# Designing a nanobody against a Brucella intermedia protein

The target is the phage ABA sandwich domain-containing protein from Brucella intermedia.

Target sequence: MTSDLITRLSKLDAPDRGMDAEIEVAVRRIEAARSGLAEEYWANWQASPDGTVYDPHTRYSSQPFTASVDAAIALAERVLPNERVWINRIAFDSNHQWRASLTGNHVSWGVNPAIALLIALLRAKEASKL

Starting nanobody, numbered sequentially along the chain: QVQLVEYGGGSVQAGGYLRLSCVASGSVSSDFVMGWYRQAPGKERELVASINGGGSAIYADSVKGRFTISRDNAKNTVYLQMNSLKPEDTAVYYCAAIFTSTELKAYWGQGTQVTVSS

The two are predicted to dock like this:
Amino acid sequence: MTSDLITRLSKLDAPDRGMDAEIEVAVRRIEAARSGLAEEYWANWQASPDGTVYDPHTRYSSQPFTASVDAAIALAERVLPNERVWINRIAFDSNHQWRASLTGNHVSWGVNPAIALLIALLRAKEASKL
Amino acid sequence: QVQLVEYGGGSVQAGGYLRLSCVASGSVSSDFVMGWYRQAPGKERELVASINGGGSAIYADSVKGRFTISRDNAKNTVYLQMNSLKPEDTAVYYCAAIFTSTELKAYWGQGTQVTVSS
Repeated sequence: MTSDLITRLSKLDAPDRGMDAEIEVAVRRIEAARSGLAEEYWANWQASPDGTVYDPHTRYSSQPFTASVDAAIALAERVLPNERVWINRIAFDSNHQWRASLTGNHVSWGVNPAIALLIALLRAKEASKL
Repeated sequence: QVQLVEYGGGSVQAGGYLRLSCVASGSVSSDFVMGWYRQAPGKERELVASINGGGSAIYADSVKGRFTISRDNAKNTVYLQMNSLKPEDTAVYYCAAIFTSTELKAYWGQGTQVTVSS
């Protein structure tokens, strides 16, 4: 799941509401497990291309993670509250103009600062095998 | 900051009934899902029934037609009417309040024992 999301985010050339919803689902699954909820509670959550996350009880419009660096930073604080976020612009490559890092490792690249940070977050989570 | 207290557990013979209630208090926003989960010895905690603020309910297949969940939003209280009880329903029943408006967070009660004897 997470490595597929990373690959797809890496190939984005613009913000994507479907990807925002998929990120929200992935994060909520982690939060549900941390709160002691069984897999059956979170296994049925769905993401739609319009950015909506839903289950039988609730509907939620995902934050614009791929479009807004503020939203991506808020997500980082929500998921990895003790990590420092490092983002800078690099005049390196038109498809990789932004670099993001958490605590100086898991360097990631993206077309905008939000996407770069999202990739760094997901890589950090994958490395911790959560 | 959310506290949940369960009431109404006890022992009953198979075929009997019990009514559980759970009161939520503390710093509670109005938009949350309430529900009942149960855990028998040696098993994982499983969903029994849950209900959103609008009154829409979900039930585990094993309790459909026998259990009814309802809530009183003014009192932040959820109820579980358990009819036609079976020995398989024996478990500790936990109340949960699940907040989903920003991040997902669940709060749990201490649990109440339900014992159904043959």

All structures and outcomes here are a model's predictions, plausible but unchecked by experiment.

## 1. N52L and A106T

The binder's Asn52, in CDR2, hydrogen-bonds to the backbone of target His57. Its Ala106, in CDR3, rests against target Leu37 and makes a backbone hydrogen bond to Ser35. What happens with leucine at 52 and threonine at 106?

Result: The variant ranks far worse than the start, which remains the working design. The model cannot place it reliably, and either replacement could be responsible.

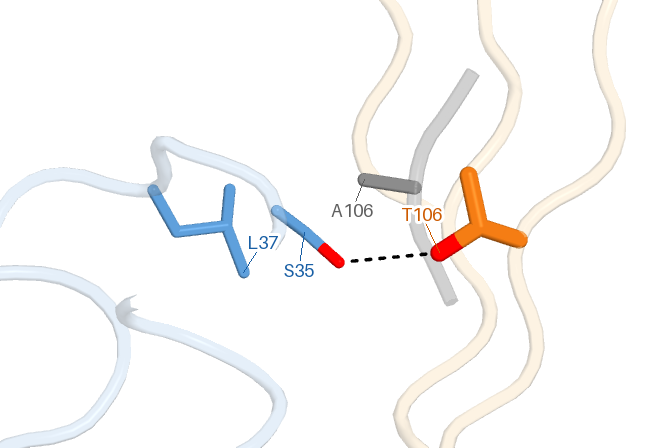
A106T near Ser35 and Leu37, with the old side chain gray, the new one orange and target residues blue. Throughout, dashed lines are the polar contacts of just the one model drawn; the discussion ignores those that don't recur across predictions.

## 2. A106I

Does isoleucine alone suit Ala106's spot beside target Ser35 and Leu37?

Result: It scores far below the working design, with no dependable binding pose. Although target Leu37 is hydrophobic, there may be little room beside it.

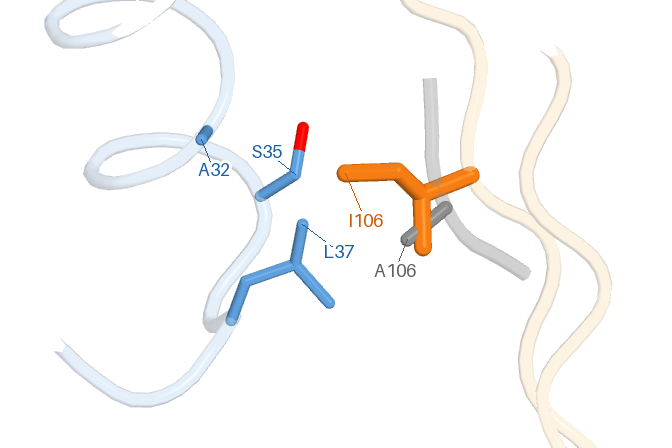
A106I with target Ala32, Ser35 and Leu37.

## 3. I51V

The binder's Ile51, in CDR2, only grazes target His57. Does shortening it to valine matter?

Result: The two rank about equally, so Ile51 stays. Valine is just as peripheral, suggesting that the missing carbon contributes little.

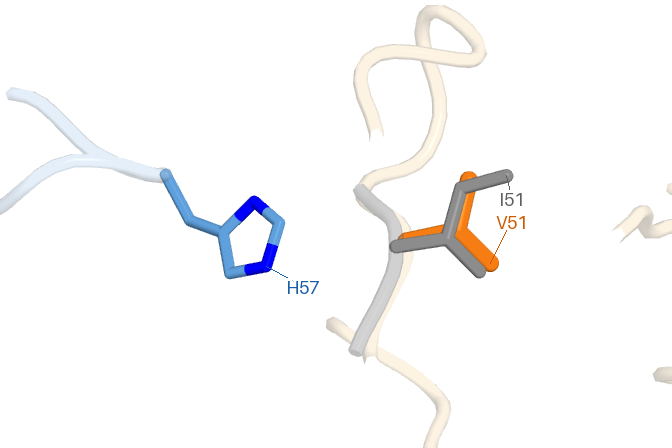
I51V beside target His57.

## 4. I51Y and A106P

What if tyrosine replaces Ile51 at the edge of target His57, while proline replaces Ala106 by target Ser35 and Leu37?

Result: The pair is far inferior by the score, and its placement is uncertain. Proline lacks a backbone NH, which could cost the Ser35 bond, but the bulky tyrosine may also contribute.

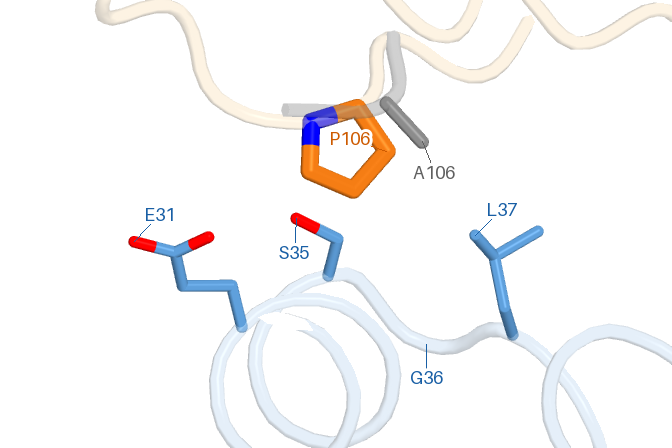
A106P laid onto the earlier design's pose, with target Glu31, Ser35, Gly36 and Leu37.

## 5. T102A and L104P

In CDR3, Thr102 and Leu104 make backbone hydrogen bonds to target Arg28 and Glu31, respectively. Leu104 also nestles against target Ala32 and Trp45. How do alanine at 102 and proline at 104 fare?

Result: They rank far worse, and the model settles on no pose. Proline plausibly disrupts both hydrogen bonding and packing, though its effect is not isolated.

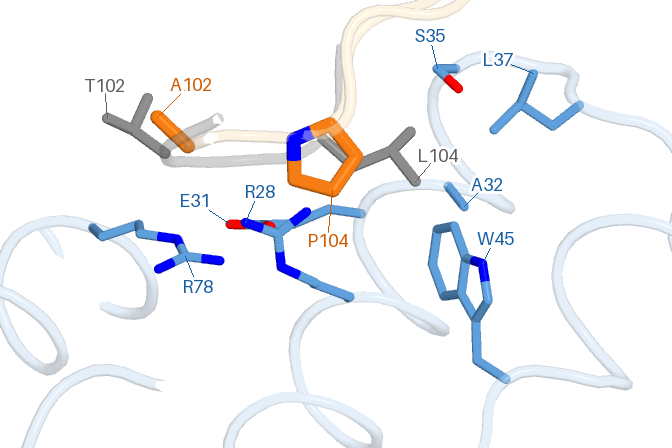
L104P and T102A with target residues including Arg28, Glu31, Ala32 and Trp45.

## 6. A106V

Valine adds two methyl groups to Ala106. How does it fit against target Ser35 and Leu37?

Result: It scores below the working design. Val106 touches both residues but loses the backbone bond to Ser35, perhaps because its bulk displaces the chain. A new backbone bond from binder Ser101 to target Arg28 and a salt bridge from binder Glu103 to target Arg78 apparently do not compensate.

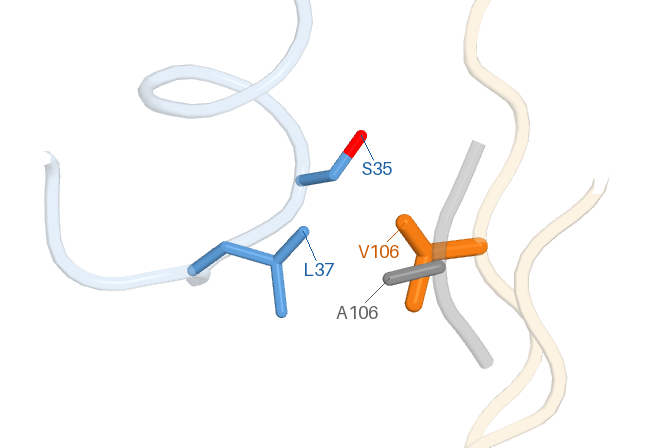
A106V with target Ser35 and Leu37.

## 7. E103R

Glu103 in CDR3 lies against target Arg78 and near the negative charge of target Glu31. What does reversing its charge do?

Result: The variant is superior by the score and becomes the working design. Arg103 forms a salt bridge with Glu31 while still touching Arg78, so turning repulsion into attraction is the likely benefit. A backbone bond to target Arg28 also shifts from binder Thr102 to Ser101.

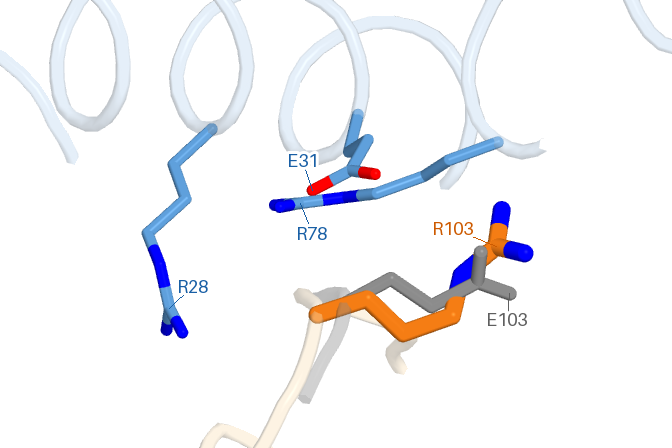
E103R with target Arg28, Glu31 and Arg78.

## 8. N52Y

The binder's Asn52 leans on target His57 and hydrogen-bonds to its backbone. Can tyrosine take its place?

Result: This replacement ranks worse. The ring meets target His57 and Thr58, and binder Thr100 gains contact with target Tyr60, including a hydrogen bond. However, position 52 loses its own bond to His57, which may matter more.

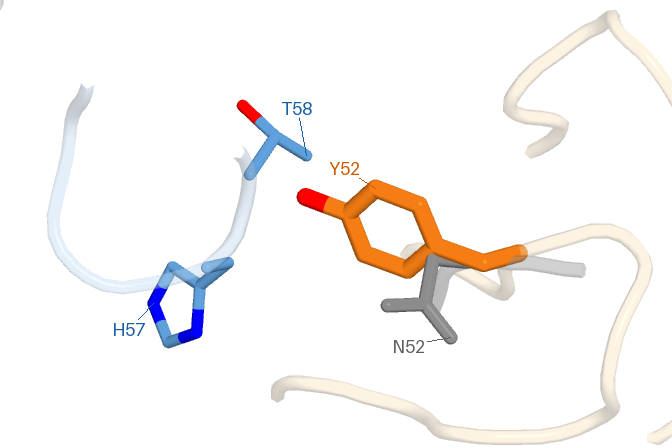
N52Y with target His57 and Thr58.

## 9. N52G and L104I

Glycine removes the Asn52 side chain that bonds to target His57, while isoleucine reshapes Leu104 against target Glu31, Ala32 and Trp45. How does the pair compare?

Result: It scores above the working design, and both replacements carry forward. Gly52 bonds to His57 through its own backbone, and Ile104 keeps leucine's contacts while adding target Arg28. Either could explain the gain.

Elsewhere, binder Val33 and Tyr37 reach target Tyr41 and Ala38, respectively. Binder Ser50 loses its packing against His57, and binder Glu46 approaches the like-charged target Glu40.

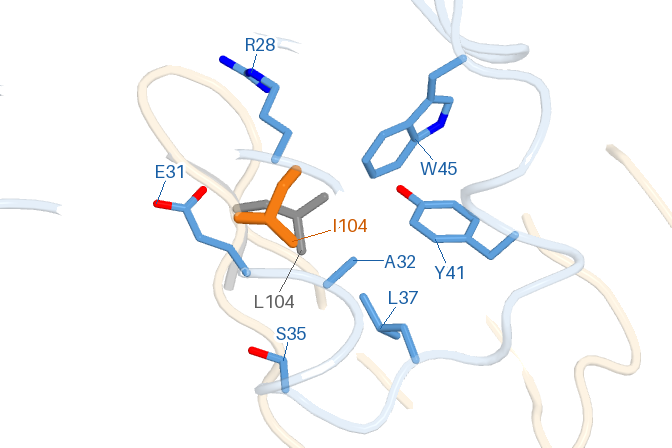
L104I with target residues including Arg28, Glu31, Ala32 and Trp45.

## 10. R103W and I104Y

The binder's Arg103 pairs with target Glu31 and now bonds to the backbone of target Arg78, while its Ile104 sits against target Ala32 and Trp45. Do tryptophan and tyrosine suit these positions?

Result: The variant scores far below the working design and cannot be positioned with confidence. Lost charge at 103 and crowding at 104 are both plausible causes.

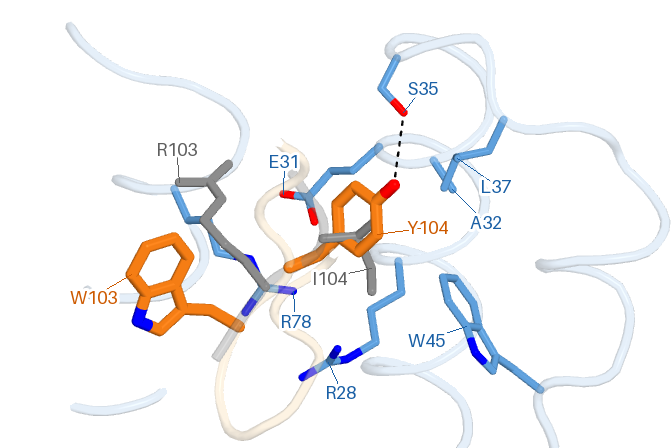
I104Y and R103W with target residues including Glu31, Ala32, Trp45 and Arg78.

## 11. G52T and I98T

The binder's Gly52 bonds to target His57, and Ile98 in CDR3 contacts target Leu37 and Tyr41. What does threonine do at both sites?

Result: The pair ranks far worse, with no trustworthy pose. A smaller, polar residue may suit the hydrophobic patch at 98 poorly, or a side chain at 52 may disturb the loop.

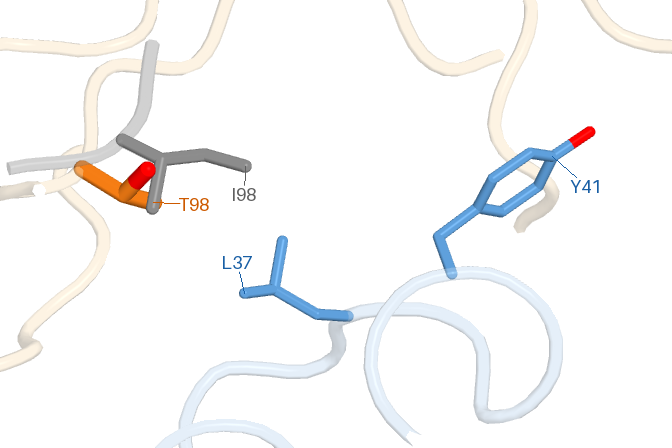
I98T with target Leu37 and Tyr41.

## 12. G52V and R103V

What if valine replaces both Gly52, the partner of target His57, and Arg103, the partner of target Glu31 and Arg78?

Result: By the score, the variant is far inferior, and its binding geometry is unresolved. Valine cannot form a salt bridge and permits fewer backbone shapes than glycine, so either site could be at fault.

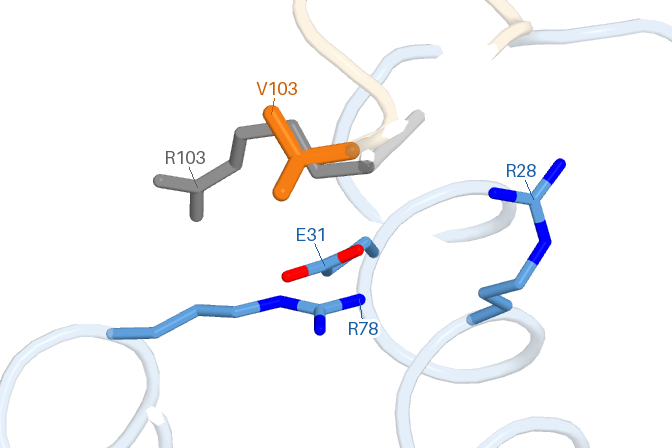
R103V with target Arg28, Glu31 and Arg78.

## 13. G52Q and R103Y

Glutamine and tyrosine can both hydrogen-bond. Can they stand in for Gly52 at target His57 and Arg103 at target Glu31?

Result: They score far below the working design. Gln52 touches target Tyr41 instead of bonding to His57, and Tyr103 rests on target Arg78 without the salt bridge. Binder Val33 and Tyr37 also change partners, suggesting a shifted interface that cannot be traced to one replacement.

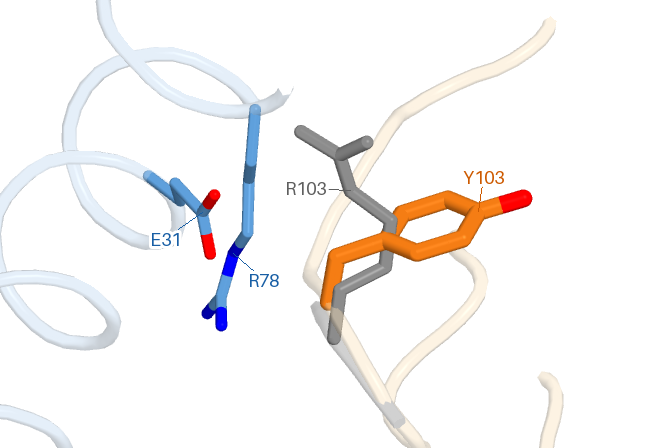
R103Y with target Glu31 and Arg78.

## 14. T100R

Thr100 in CDR3 touches and hydrogen-bonds to target Tyr60, while its backbone bonds to target Arg28. What does arginine bring?

Result: The variant ranks worse. Arg100 gains a salt bridge with target Asp55 but loses the Tyr60 hydrogen bond. Binder Val33 and Tyr37 also part from target Tyr41 and Ala38. These losses seem to outweigh the new charge pair.

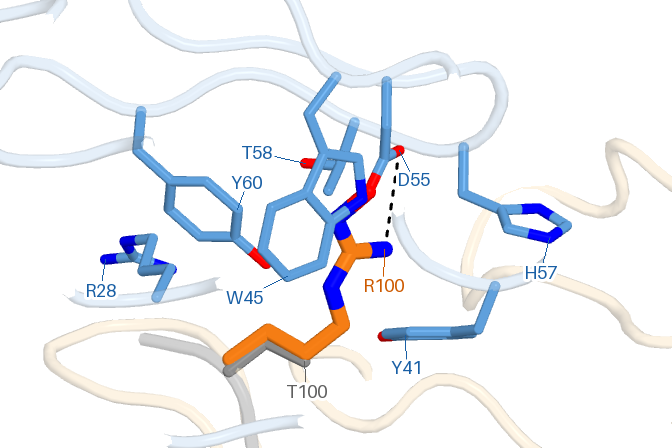
T100R with target residues including Arg28, Asp55 and Tyr60.

## 15. T100V

Valine resembles Thr100 but has a methyl in place of the hydroxyl. Does that matter beside target Arg28 and Tyr60?

Result: Valine is inferior by the score. It keeps the Arg28 bond and the Tyr60 packing, but the Tyr60 hydrogen bond disappears, along with the same Val33 and Tyr37 contacts. Both replacements at 100 thus point to a useful hydroxyl.

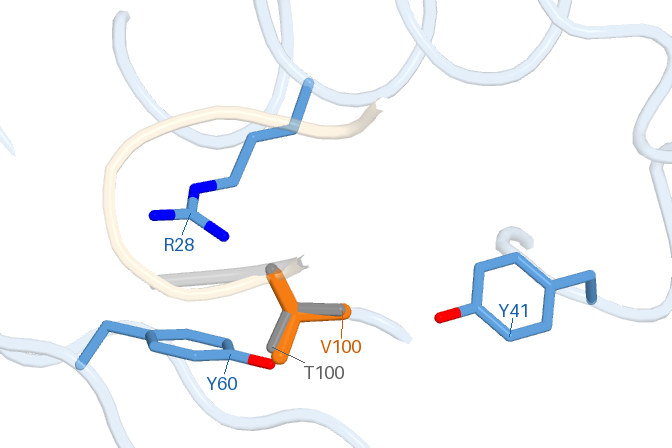
T100V with target Arg28, Tyr41 and Tyr60.

## 16. A106L

Leucine branches farther from the backbone than valine or isoleucine. How does it fare in place of Ala106, by target Ser35 and Leu37?

Result: It ranks far worse, and the model finds no reliable placement. Size, wherever the branch falls, appears to be the difficulty.

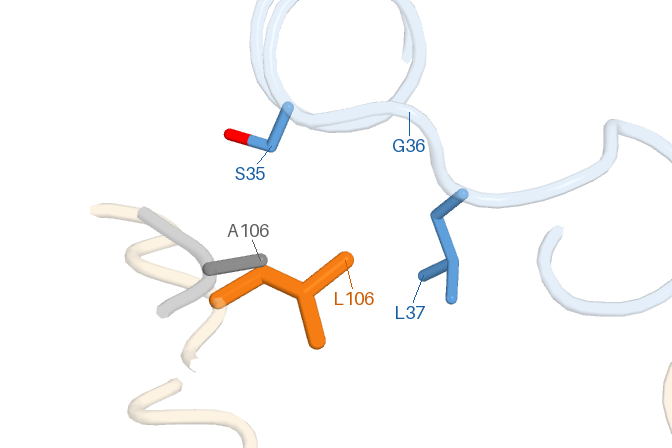
A106L with target Ser35, Gly36 and Leu37.

## 17. I104V

The binder's Ile104 fits against target Arg28, Glu31, Ala32 and Trp45. What happens when it is trimmed to valine?

Result: The variant scores about level with the working design, which keeps Ile104. Valine retains those contacts and the backbone bond to Glu31, so the extra carbon seems dispensable.

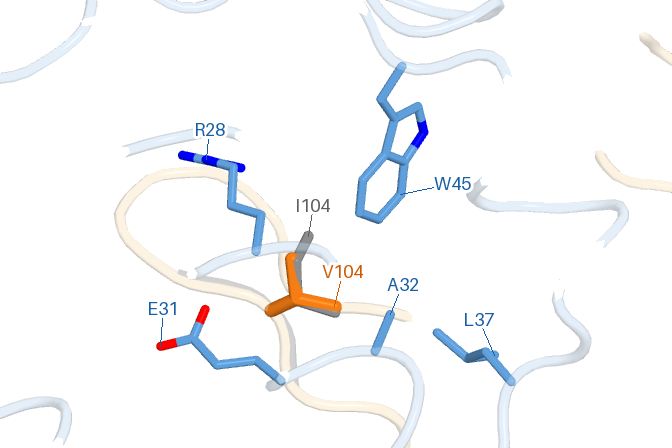
I104V with target residues including Arg28, Glu31, Ala32 and Trp45.

## 18. S50Y

Ser50 in CDR2 touches target Tyr41 and hydrogen-bonds to target His57. How does tyrosine, which holds its hydroxyl farther out, compare?

Result: It scores below the working design. Tyr50 still meets Tyr41 but loses the His57 bond, the likely cost, even though binder Glu46 no longer lies close to target Glu40.

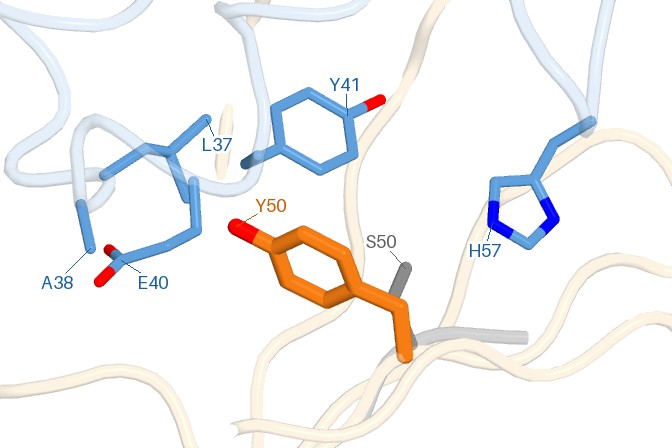
S50Y with target residues including Glu40, Tyr41 and His57.

## What this target wants from a binder

The best design carries N52G, E103R and L104I. It ranks far better than the start, and its interface is predicted with confidence.

Final sequence: QVQLVEYGGGSVQAGGYLRLSCVASGSVSSDFVMGWYRQAPGKERELVASIGGGGSAIYADSVKGRFTISRDNAKNTVYLQMNSLKPEDTAVYYCAAIFTSTRIKAYWGQGTQVTVSS

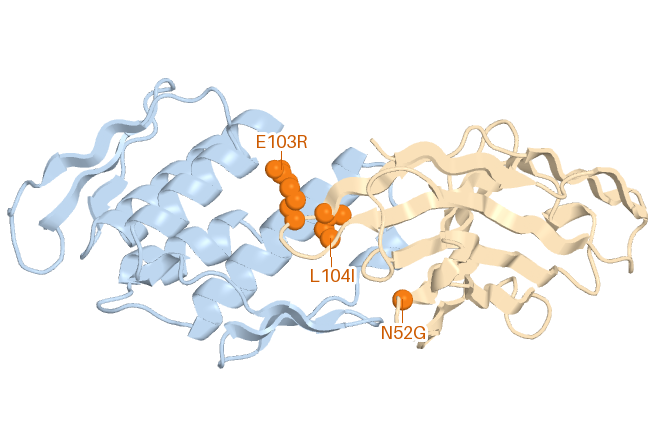
The final complex, with the target pale blue, the binder pale orange and side chains that differ from the start as orange spheres.

In CDR3, the predictions favor arginine at 103 facing target Glu31, threonine at 100 bonding to target Tyr60, isoleucine or valine at 104 against target Ala32 and Trp45, and a small alanine at 106 beside target Ser35. The binder's Tyr37, Ile98 and Trp108 supply hydrophobic contacts around target Leu37, though none is varied alone.

In CDR2, they favor small residues that hydrogen-bond to target His57: serine at 50 and probably glycine at 52, whose gain is seen only together with L104I.

The predictions argue against enlarging position 106, placing tyrosine at 50 or 52, and giving up the hydroxyl at 100. Proline in CDR3 and uncharged residues at 103 also look unfavorable, but are tested only in pairs. Across these variants, new contacts seldom appear to repay the loss of a well-placed hydrogen bond.